# Mutating a nanobody against the plasmid stabilization protein ParE

Target, ParE from an unclassified Mesorhizobium: MPRQRWRVRLTAAAERDVLGIVLWTAEHFGAEQARRYRATIFAALRDLDDGPDATGTRVRAELGRNLRSLHVARRGRRGRHIILFTTFDNARIEIVRILHDSRDLARHLPADRNEE

Starting nanobody: QVQLVESGGGLAKPGGSLRLSCVATGTISRMNIMGWYRQAPGKDRELVAEIANGGRIHYADSVKGRFTISRDDAKNAVYLQMSDLKSEDTAVYYCNIEQFSWRGSVLEDSDYWGQGTRVTVSS

A model of the two together, with the target as the first chain:
């Protein structure tokens, strides 16, 4: 049977998140550590090619409609960031933000404004 | 294909200034980091400064407060303003662009380097 491949795209905000994480890591831990952590983030993004229900994803209805998350610390890799993404009917995933897991995720997503 | 051309190197006295320029040809993705590295004789190449698209900047500790990195996206250019130069700043300086782009569902990264421009600081 043909395998379903999902198209993963980053928003401009998520692109800036990736670049900020890379530069911050290089500043505090050096260029080699930044390259390794970038690979960790990209590996998690590639795992979403298997779809929004890949192992480790979570539905985040409390943060927004069709919102899901995937923590980058997976498959033996270490990390402190969460990928927040939405899905579309045409097998597309949009990466909304990539945020440090210590952040208040709701503060950076306006889900409560839309409901209230 | 991205090609990088550096300029602005030369001889300076201690305490002096130089401005390095690097112009890229070709198409650069929005997800890019432009930077400068240097290599002194007999030493490993080291990072000097980086600036991401979106403006976030990182400097090596050895140059903070003395060097300023900037970019001009209309010209695909990155600059390094070097002030208060010291003899330990003597090196070949290399322009670097690291970019990330989608090709279908695959995120690819590419790393481009210039040929280098020599900076010599001596009395």
């Amino acid at each position: 049977m043909p395998r379903q491949r999902w198209r993963v795209r980053l928003t401009a905000a998520a692109e800036r998140d990736v670049l900020g994480i890379v530069l911050w890591t290089a500043e505090h831990f050096g260029a080699e550590q930044a390259r390794r952590y970038r690979a960790t983030i990209f590996a998690a993004l590639r795992d979403l090619d298997d779809g929004p229900d890949a192992t480790g994803t979570r539905v985040r209805a409390e943060l927004g409609r069709n919102l899901r998350s995937l923590h980058v610390a997976r498959r033996g890799r270490r990390g402190r960031h969460i990928i927040l993404f939405t899905t579309f009917d045409n097998a597309r995933i949009e990466i909304v933000r990539i945020l440090h897991d210590s952040r208040d995720l709701a503060r950076h997503l306006p889900a409560d404004r839309n409901e209230e | 294909q991205v090609q990088l051309v550096e300029s602005g190197g030369g001889l300076a006295k201690p305490g002096g200034s130089l401005r390095l320029s690097c112009v890229a040809t070709g198409t650069i993705s929005r997800m890019n980091i432009m930077g400068w590295y240097r290599q002194a004789p007999g030493k490993d190449r080291e990072l000097v400064a980086e600036i991401a698209n979106g403006g976030r900047i990182h400097y090596a500790d050895s140059v903070k407060g003395r060097f300023t990195i900037s970019r001009d996206d209309a010209k695909n250019a990155v600059y390094l303003q070097m002030s208060d130069l010291k003899s330990e700043d003597t090196a070949v300086y290399y322009c670097n662009i690291e970019q990330f782009s989608w090709r279908g569902s695959v995120l690819e990264d590419s790393d481009y380097w210039g040929q280098g421009t020599r900076v010599t600081v001596s009395s």

The site lies mostly on ParE's helices, where Leu19, Val22, Leu23 and Phe42 offer hydrophobic surface alongside charged Glu15, Arg35 and Arg38. It also includes a loop and strand near the target's N terminus. Numbering is sequential along each chain and follows no antibody scheme.

All structures and binding effects here are computed, not measured.

## Variant 1: E98Q

Glu98, in the binder's CDR3, forms a salt bridge with target Arg38. Introducing E98Q greatly raises predicted affinity, making this the running best.

Gln98 hydrogen-bonds to Arg38 and rests against target Arg35. The binder's framework also joins in: Tyr37 and Leu47 reach target Ala31, and Tyr37 hydrogen-bonds to Arg35. The neutral amide probably lets this face settle closer while preserving a polar contact.

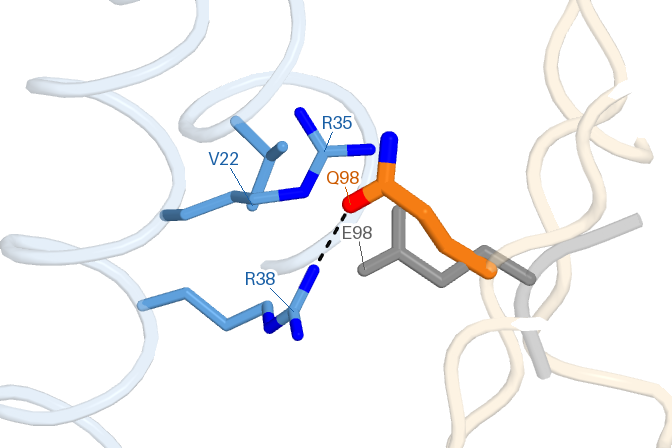
E98Q beside target Val22, Arg35 and Arg38, with the old side chain gray, the new one orange and target residues blue. Dashes in these pictures mark polar contacts in a single prediction; some don't hold up in repeat predictions, and the text doesn't count them.

## Variant 2: R56Y and F100Y

Arg56 in CDR2 lies against target Gly20 and Leu23, while Phe100 in CDR3 contacts target Leu19, Arg38 and Phe42. My reading of the prediction is that this pair weakens binding sharply.

Tyr100 adds a hydrogen bond to Arg38, but Tyr56 loses Gly20 and the framework contacts disappear. Those losses may outweigh the bond, and either mutation could be responsible.

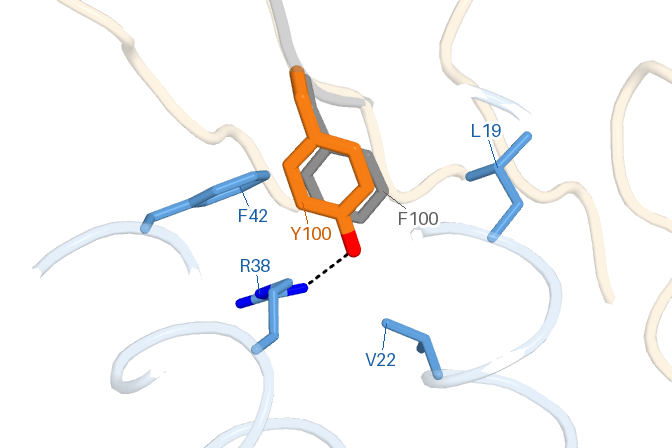
F100Y with target Leu19, Val22, Arg38 and Phe42.

## Variant 3: I57M and S105R

Ile57 in CDR2 grazes target Leu23, and Ser105 in CDR3 hydrogen-bonds to target Arg5. Relative to the running best, modelled binding deteriorates severely.

No reliable binding geometry emerges. Placing an arginine near Arg5 could cause repulsion, but that is speculation.

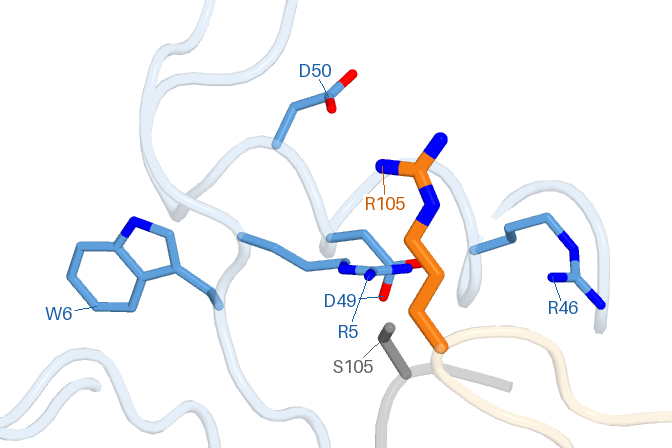
S105R laid onto the earlier design's pose, near target Arg5, Trp6, Arg46 and Asp49.

## Variant 4: R30N and R56S

Arg30 in CDR1 forms a salt bridge with target Glu15, and binder Arg56 covers target Gly20 and Leu23. Against ParE, these mutations are predicted to make a worse binder.

Asn30 has no stable contact and Ser56 only brushes Leu23. The shorter side chains plausibly cost both charge pairing and packing.

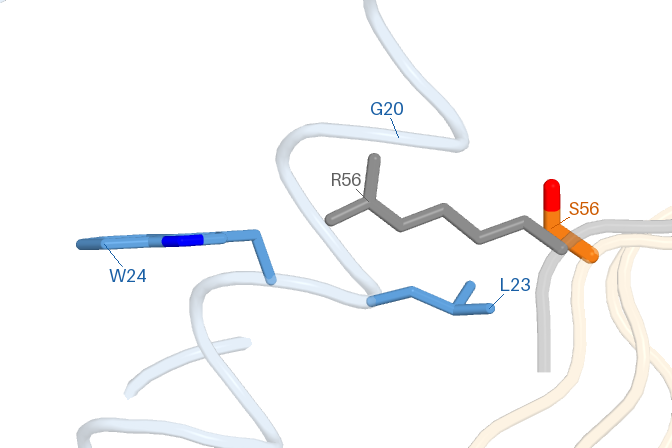
R56S with target Gly20, Leu23 and Trp24.

## Variant 5: R56E and Q98E

Binder Arg56 sits on target Gly20 and Leu23, while binder Gln98 engages target Arg35 and Arg38. Changing both to glutamate is expected to be detrimental to binding.

Glu56 makes only faint contact. Glu98 regains its salt bridge and binder Ser105 gains a hydrogen bond to target Asp49, but the framework contacts vanish. That supports the idea that Gln98 helps seat the framework.

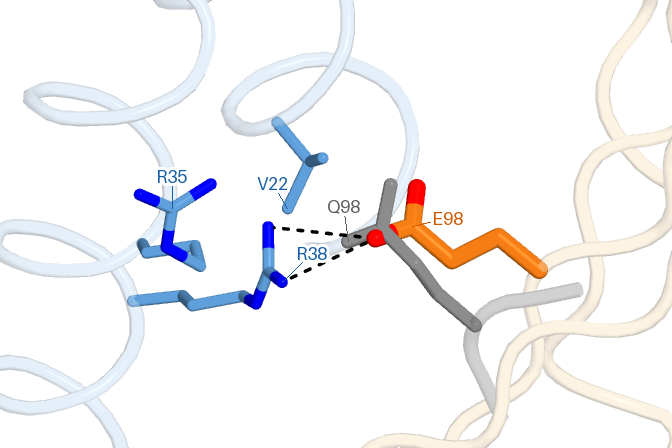
Q98E with target Val22, Arg35 and Arg38.

## Variant 6: N32S and A52T

Asn32 in CDR1 skims target Leu19, and Ala52 in CDR2 nestles against target Leu19 and Leu23. Introducing the pair lowers computed affinity substantially.

Ser32 still skims Leu19, which binder Met31 now contacts, while Thr52 keeps just a light touch on Leu23. A branched side chain may fit poorly in alanine's space, though its effect is not isolated.

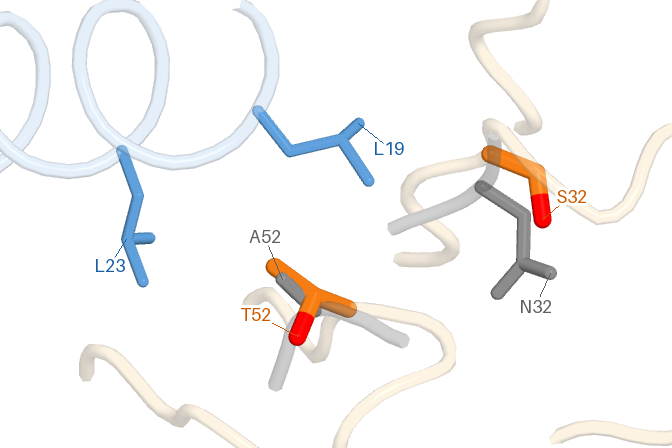
A52T and N32S with target Leu19 and Leu23.

## Variant 7: M31I and Q98L

Met31 in CDR1 contacts target Leu10, Glu15 and Val18. Binder Gln98 touches target Arg35 and hydrogen-bonds to Arg38. Going by the prediction, I expect these mutations to weaken binding.

The nanobody docks differently, with Ile31 grazing target Leu19 and Leu23, and Leu98 against target Ala31 and Arg35. Losing either methionine's reach or glutamine's hydrogen bond could explain the shift.

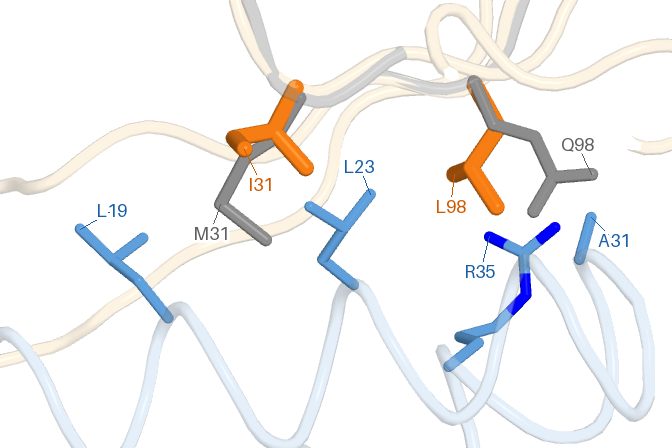
M31I and Q98L with target Leu19, Leu23, Ala31 and Arg35, the old binder laid onto the new pose.

## Variant 8: Q98V

Here binder Gln98, the partner of target Arg35 and Arg38, changes alone. Compared with the running best, predicted binding deteriorates greatly.

The complex cannot be placed with confidence. Valine is short and has no hydrogen-bonding side chain, so it presumably cannot do glutamine's job.

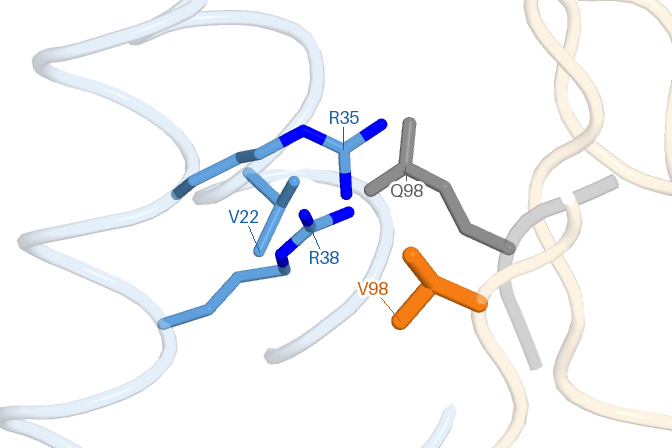
Q98V with target Val22, Arg35 and Arg38.

## Variant 9: A52H and D109E

Binder Ala52 meets target Leu19 and Leu23. Asp109 in CDR3 lies against target Arg38 and Phe42, forming a salt bridge with the arginine. Together, the mutations make for a much worse predicted binder.

There is no dependable pose to inspect. Both side chains grow, so crowding at either position is possible.

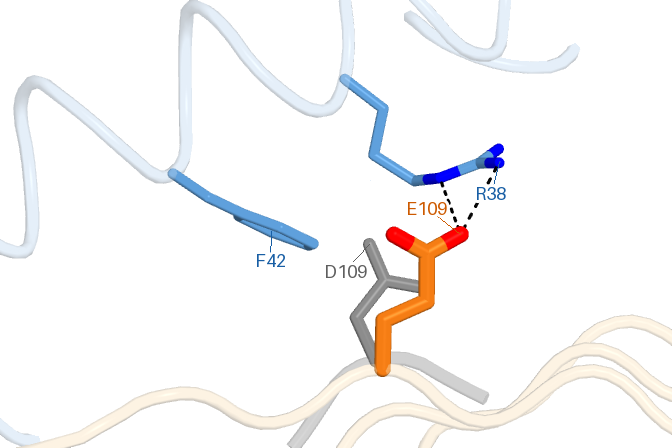
D109E with target Arg38 and Phe42.

## Variant 10: N53M and N96Q

Asn53 in CDR2 lightly touches target Leu19, and Asn96 in CDR3 hydrogen-bonds to target Arg35. This pair is predicted to be highly detrimental to binding.

Met53 adds no real packing, and Gln96 has no lasting contact. Binder Tyr37 loses target Ala31 and Arg35, and binder Gln98 slips off Arg35. The extra length at 96 may upset the network around that arginine.

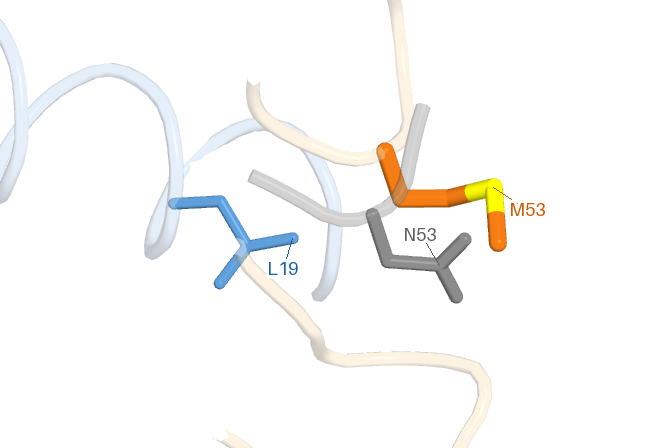
N53M with target Leu19.

## Variant 11: I33E and A52P

Ile33 in CDR1 covers target Leu19, Val22 and Leu23, sharing both leucines with binder Ala52. Introducing these mutations lowers predicted affinity drastically.

No convincing pose results. Burying a charge on hydrophobic surface is usually costly, and proline could distort CDR2, so either might be enough.

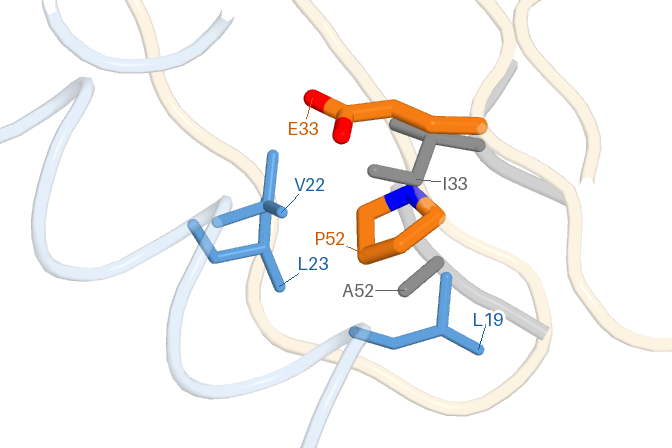
I33E and A52P with target Leu19, Val22 and Leu23.

## Variant 12: R56M and W102Y

The running best still carries only E98Q. Its Arg56 contacts target Gly20 and Leu23, and its CDR3 Trp102 rests on target Val8. My reading of the prediction is that this pair strengthens binding, and both mutations carry forward.

Met56 keeps the same partners, while Tyr102 only grazes target Val8 and Leu10. The contacts do not explain the gain, although uncharged methionine may suit its nonpolar surroundings better.

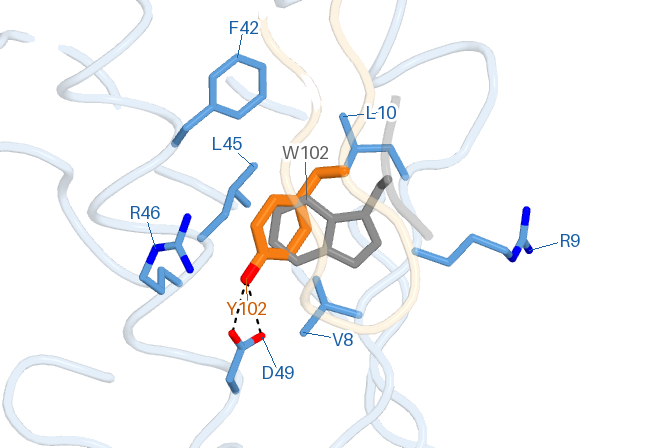
W102Y with target residues including Val8, Arg9 and Leu10.

## Variant 13: Q99D and S105N

In CDR3, Gln99 has no consistent target contact, and Ser105 now only brushes target Arg5, Trp6 and Asp49. Relative to the running best, computed binding improves, so both mutations are kept.

Asn105 lies against target Trp6 and Arg7, pairs backbone to backbone with Val8, and makes a backbone hydrogen bond to Arg9. Binder Val106 gains target Val8 and Asp49. Elsewhere, binder Met31 trades target Leu10 for Leu19, and binder Phe100 loses target Val18.

Closer pairing with ParE's strand is a plausible cause. Asp99 makes no stable contact but could shape the loop, so neither mutation gets sole credit.

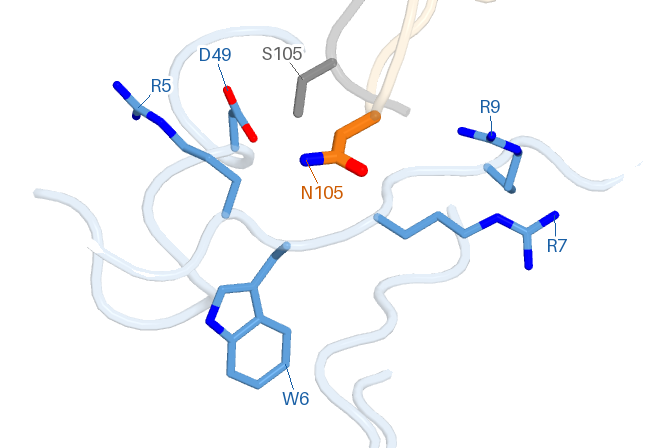
S105N with target Arg5, Trp6, Arg7, Arg9 and Asp49.

## Variant 14: A52F

Binder Ala52 tucks against target Leu19 and Leu23. Against ParE, A52F is predicted to make a far worse binder.

Phe52 adds target Val22, and several other contacts appear, but binder Met31 loses target Glu15, Val18 and Leu19. The bulky ring probably levers CDR1 off the helix.

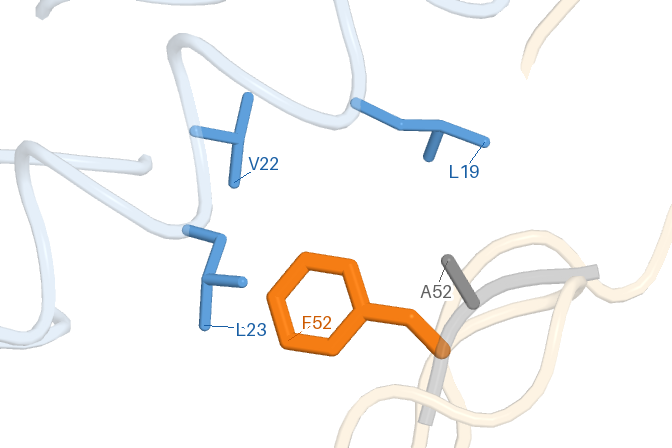
A52F with target Leu19, Val22 and Leu23.

## Variant 15: M56R and Y102W

Binder Met56 now touches target Leu19 and Gly20. Binder Tyr102 leans on target Arg9 and hydrogen-bonds to the backbone of Leu10. Restoring both original residues is expected to be very detrimental to binding.

Arg56 contacts target Gly20 and Leu23. Trp102 spans target Val8 to Leu10 without the hydrogen bond, and binder Asn105 loses its packing against target Trp6 and Arg7. Tryptophan may disturb the fit along the strand, though position 56 could contribute too.

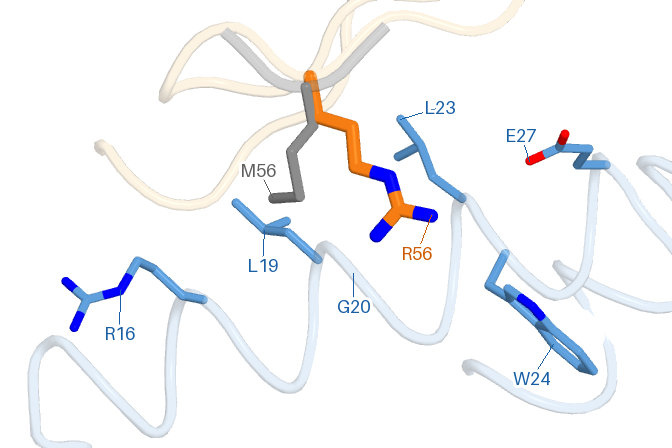
M56R with target residues including Arg16, Leu19, Gly20 and Leu23.

## Variant 16: E50W

Glu50 in CDR2 rests against target Leu23. Introducing E50W lowers modelled affinity steeply.

Trp50 reaches target Leu23, Ala26, Ala31 and Ala34, and binder His58 gains contacts too. However, binder Tyr37, Asn96 and Asn105 lose their links to target Ala31, Arg35 and Trp6, respectively. The large ring seems to displace more useful interactions than it supplies.

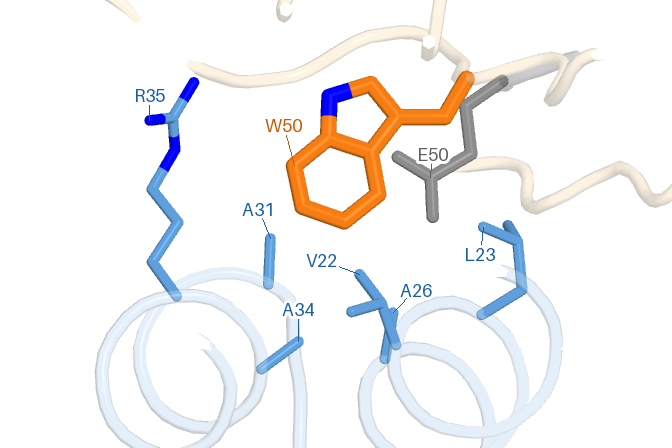
E50W with target residues including Leu23, Ala26, Ala31 and Ala34.

## What ParE wants from a binder

The overall best is variant 13, which carries R56M, E98Q, Q99D, W102Y and S105N and is predicted to bind far better than the start.

Final sequence: QVQLVESGGGLAKPGGSLRLSCVATGTISRMNIMGWYRQAPGKDRELVAEIANGGMIHYADSVKGRFTISRDDAKNAVYLQMSDLKSEDTAVYYCNIQDFSYRGNVLEDSDYWGQGTRVTVSS

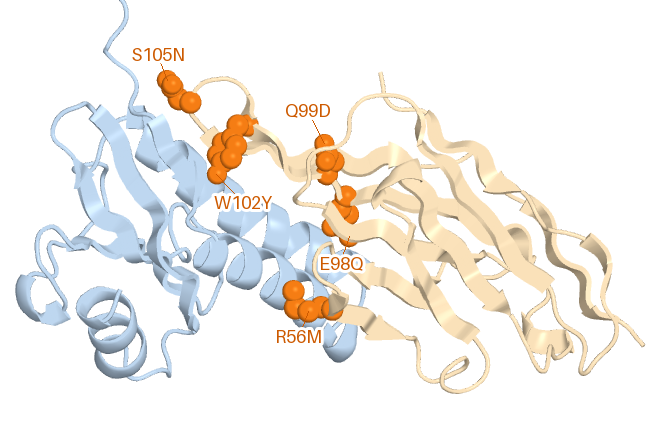
The whole final complex, with the target pale blue, the binder pale orange and side chains that differ from the start as orange spheres.

Over the target's Leu19, Val22, Leu23 and Phe42, the predictions favor hydrophobic binder residues: Met31, Ile33, Phe100, a small Ala52 and probably Met56. Nearby, binder Arg30 supplies a positive partner for target Glu15.

Around target Arg35 and Arg38, they favor a polar network of binder Tyr37, Asn96, Gln98, Asp109 and Asp111, with the clearest evidence for neutral glutamine at 98. Along the target's strand, they favor a CDR3 that hydrogen-bonds to the backbone through Tyr102 and Asn105, although each arrives with a second mutation.

The predictions argue against bulky rings at binder positions 50 and 52, against glutamate or aliphatic residues at 98 and, less certainly, against charge at 33. Be wary of any added contact that unseats CDR1 or the framework.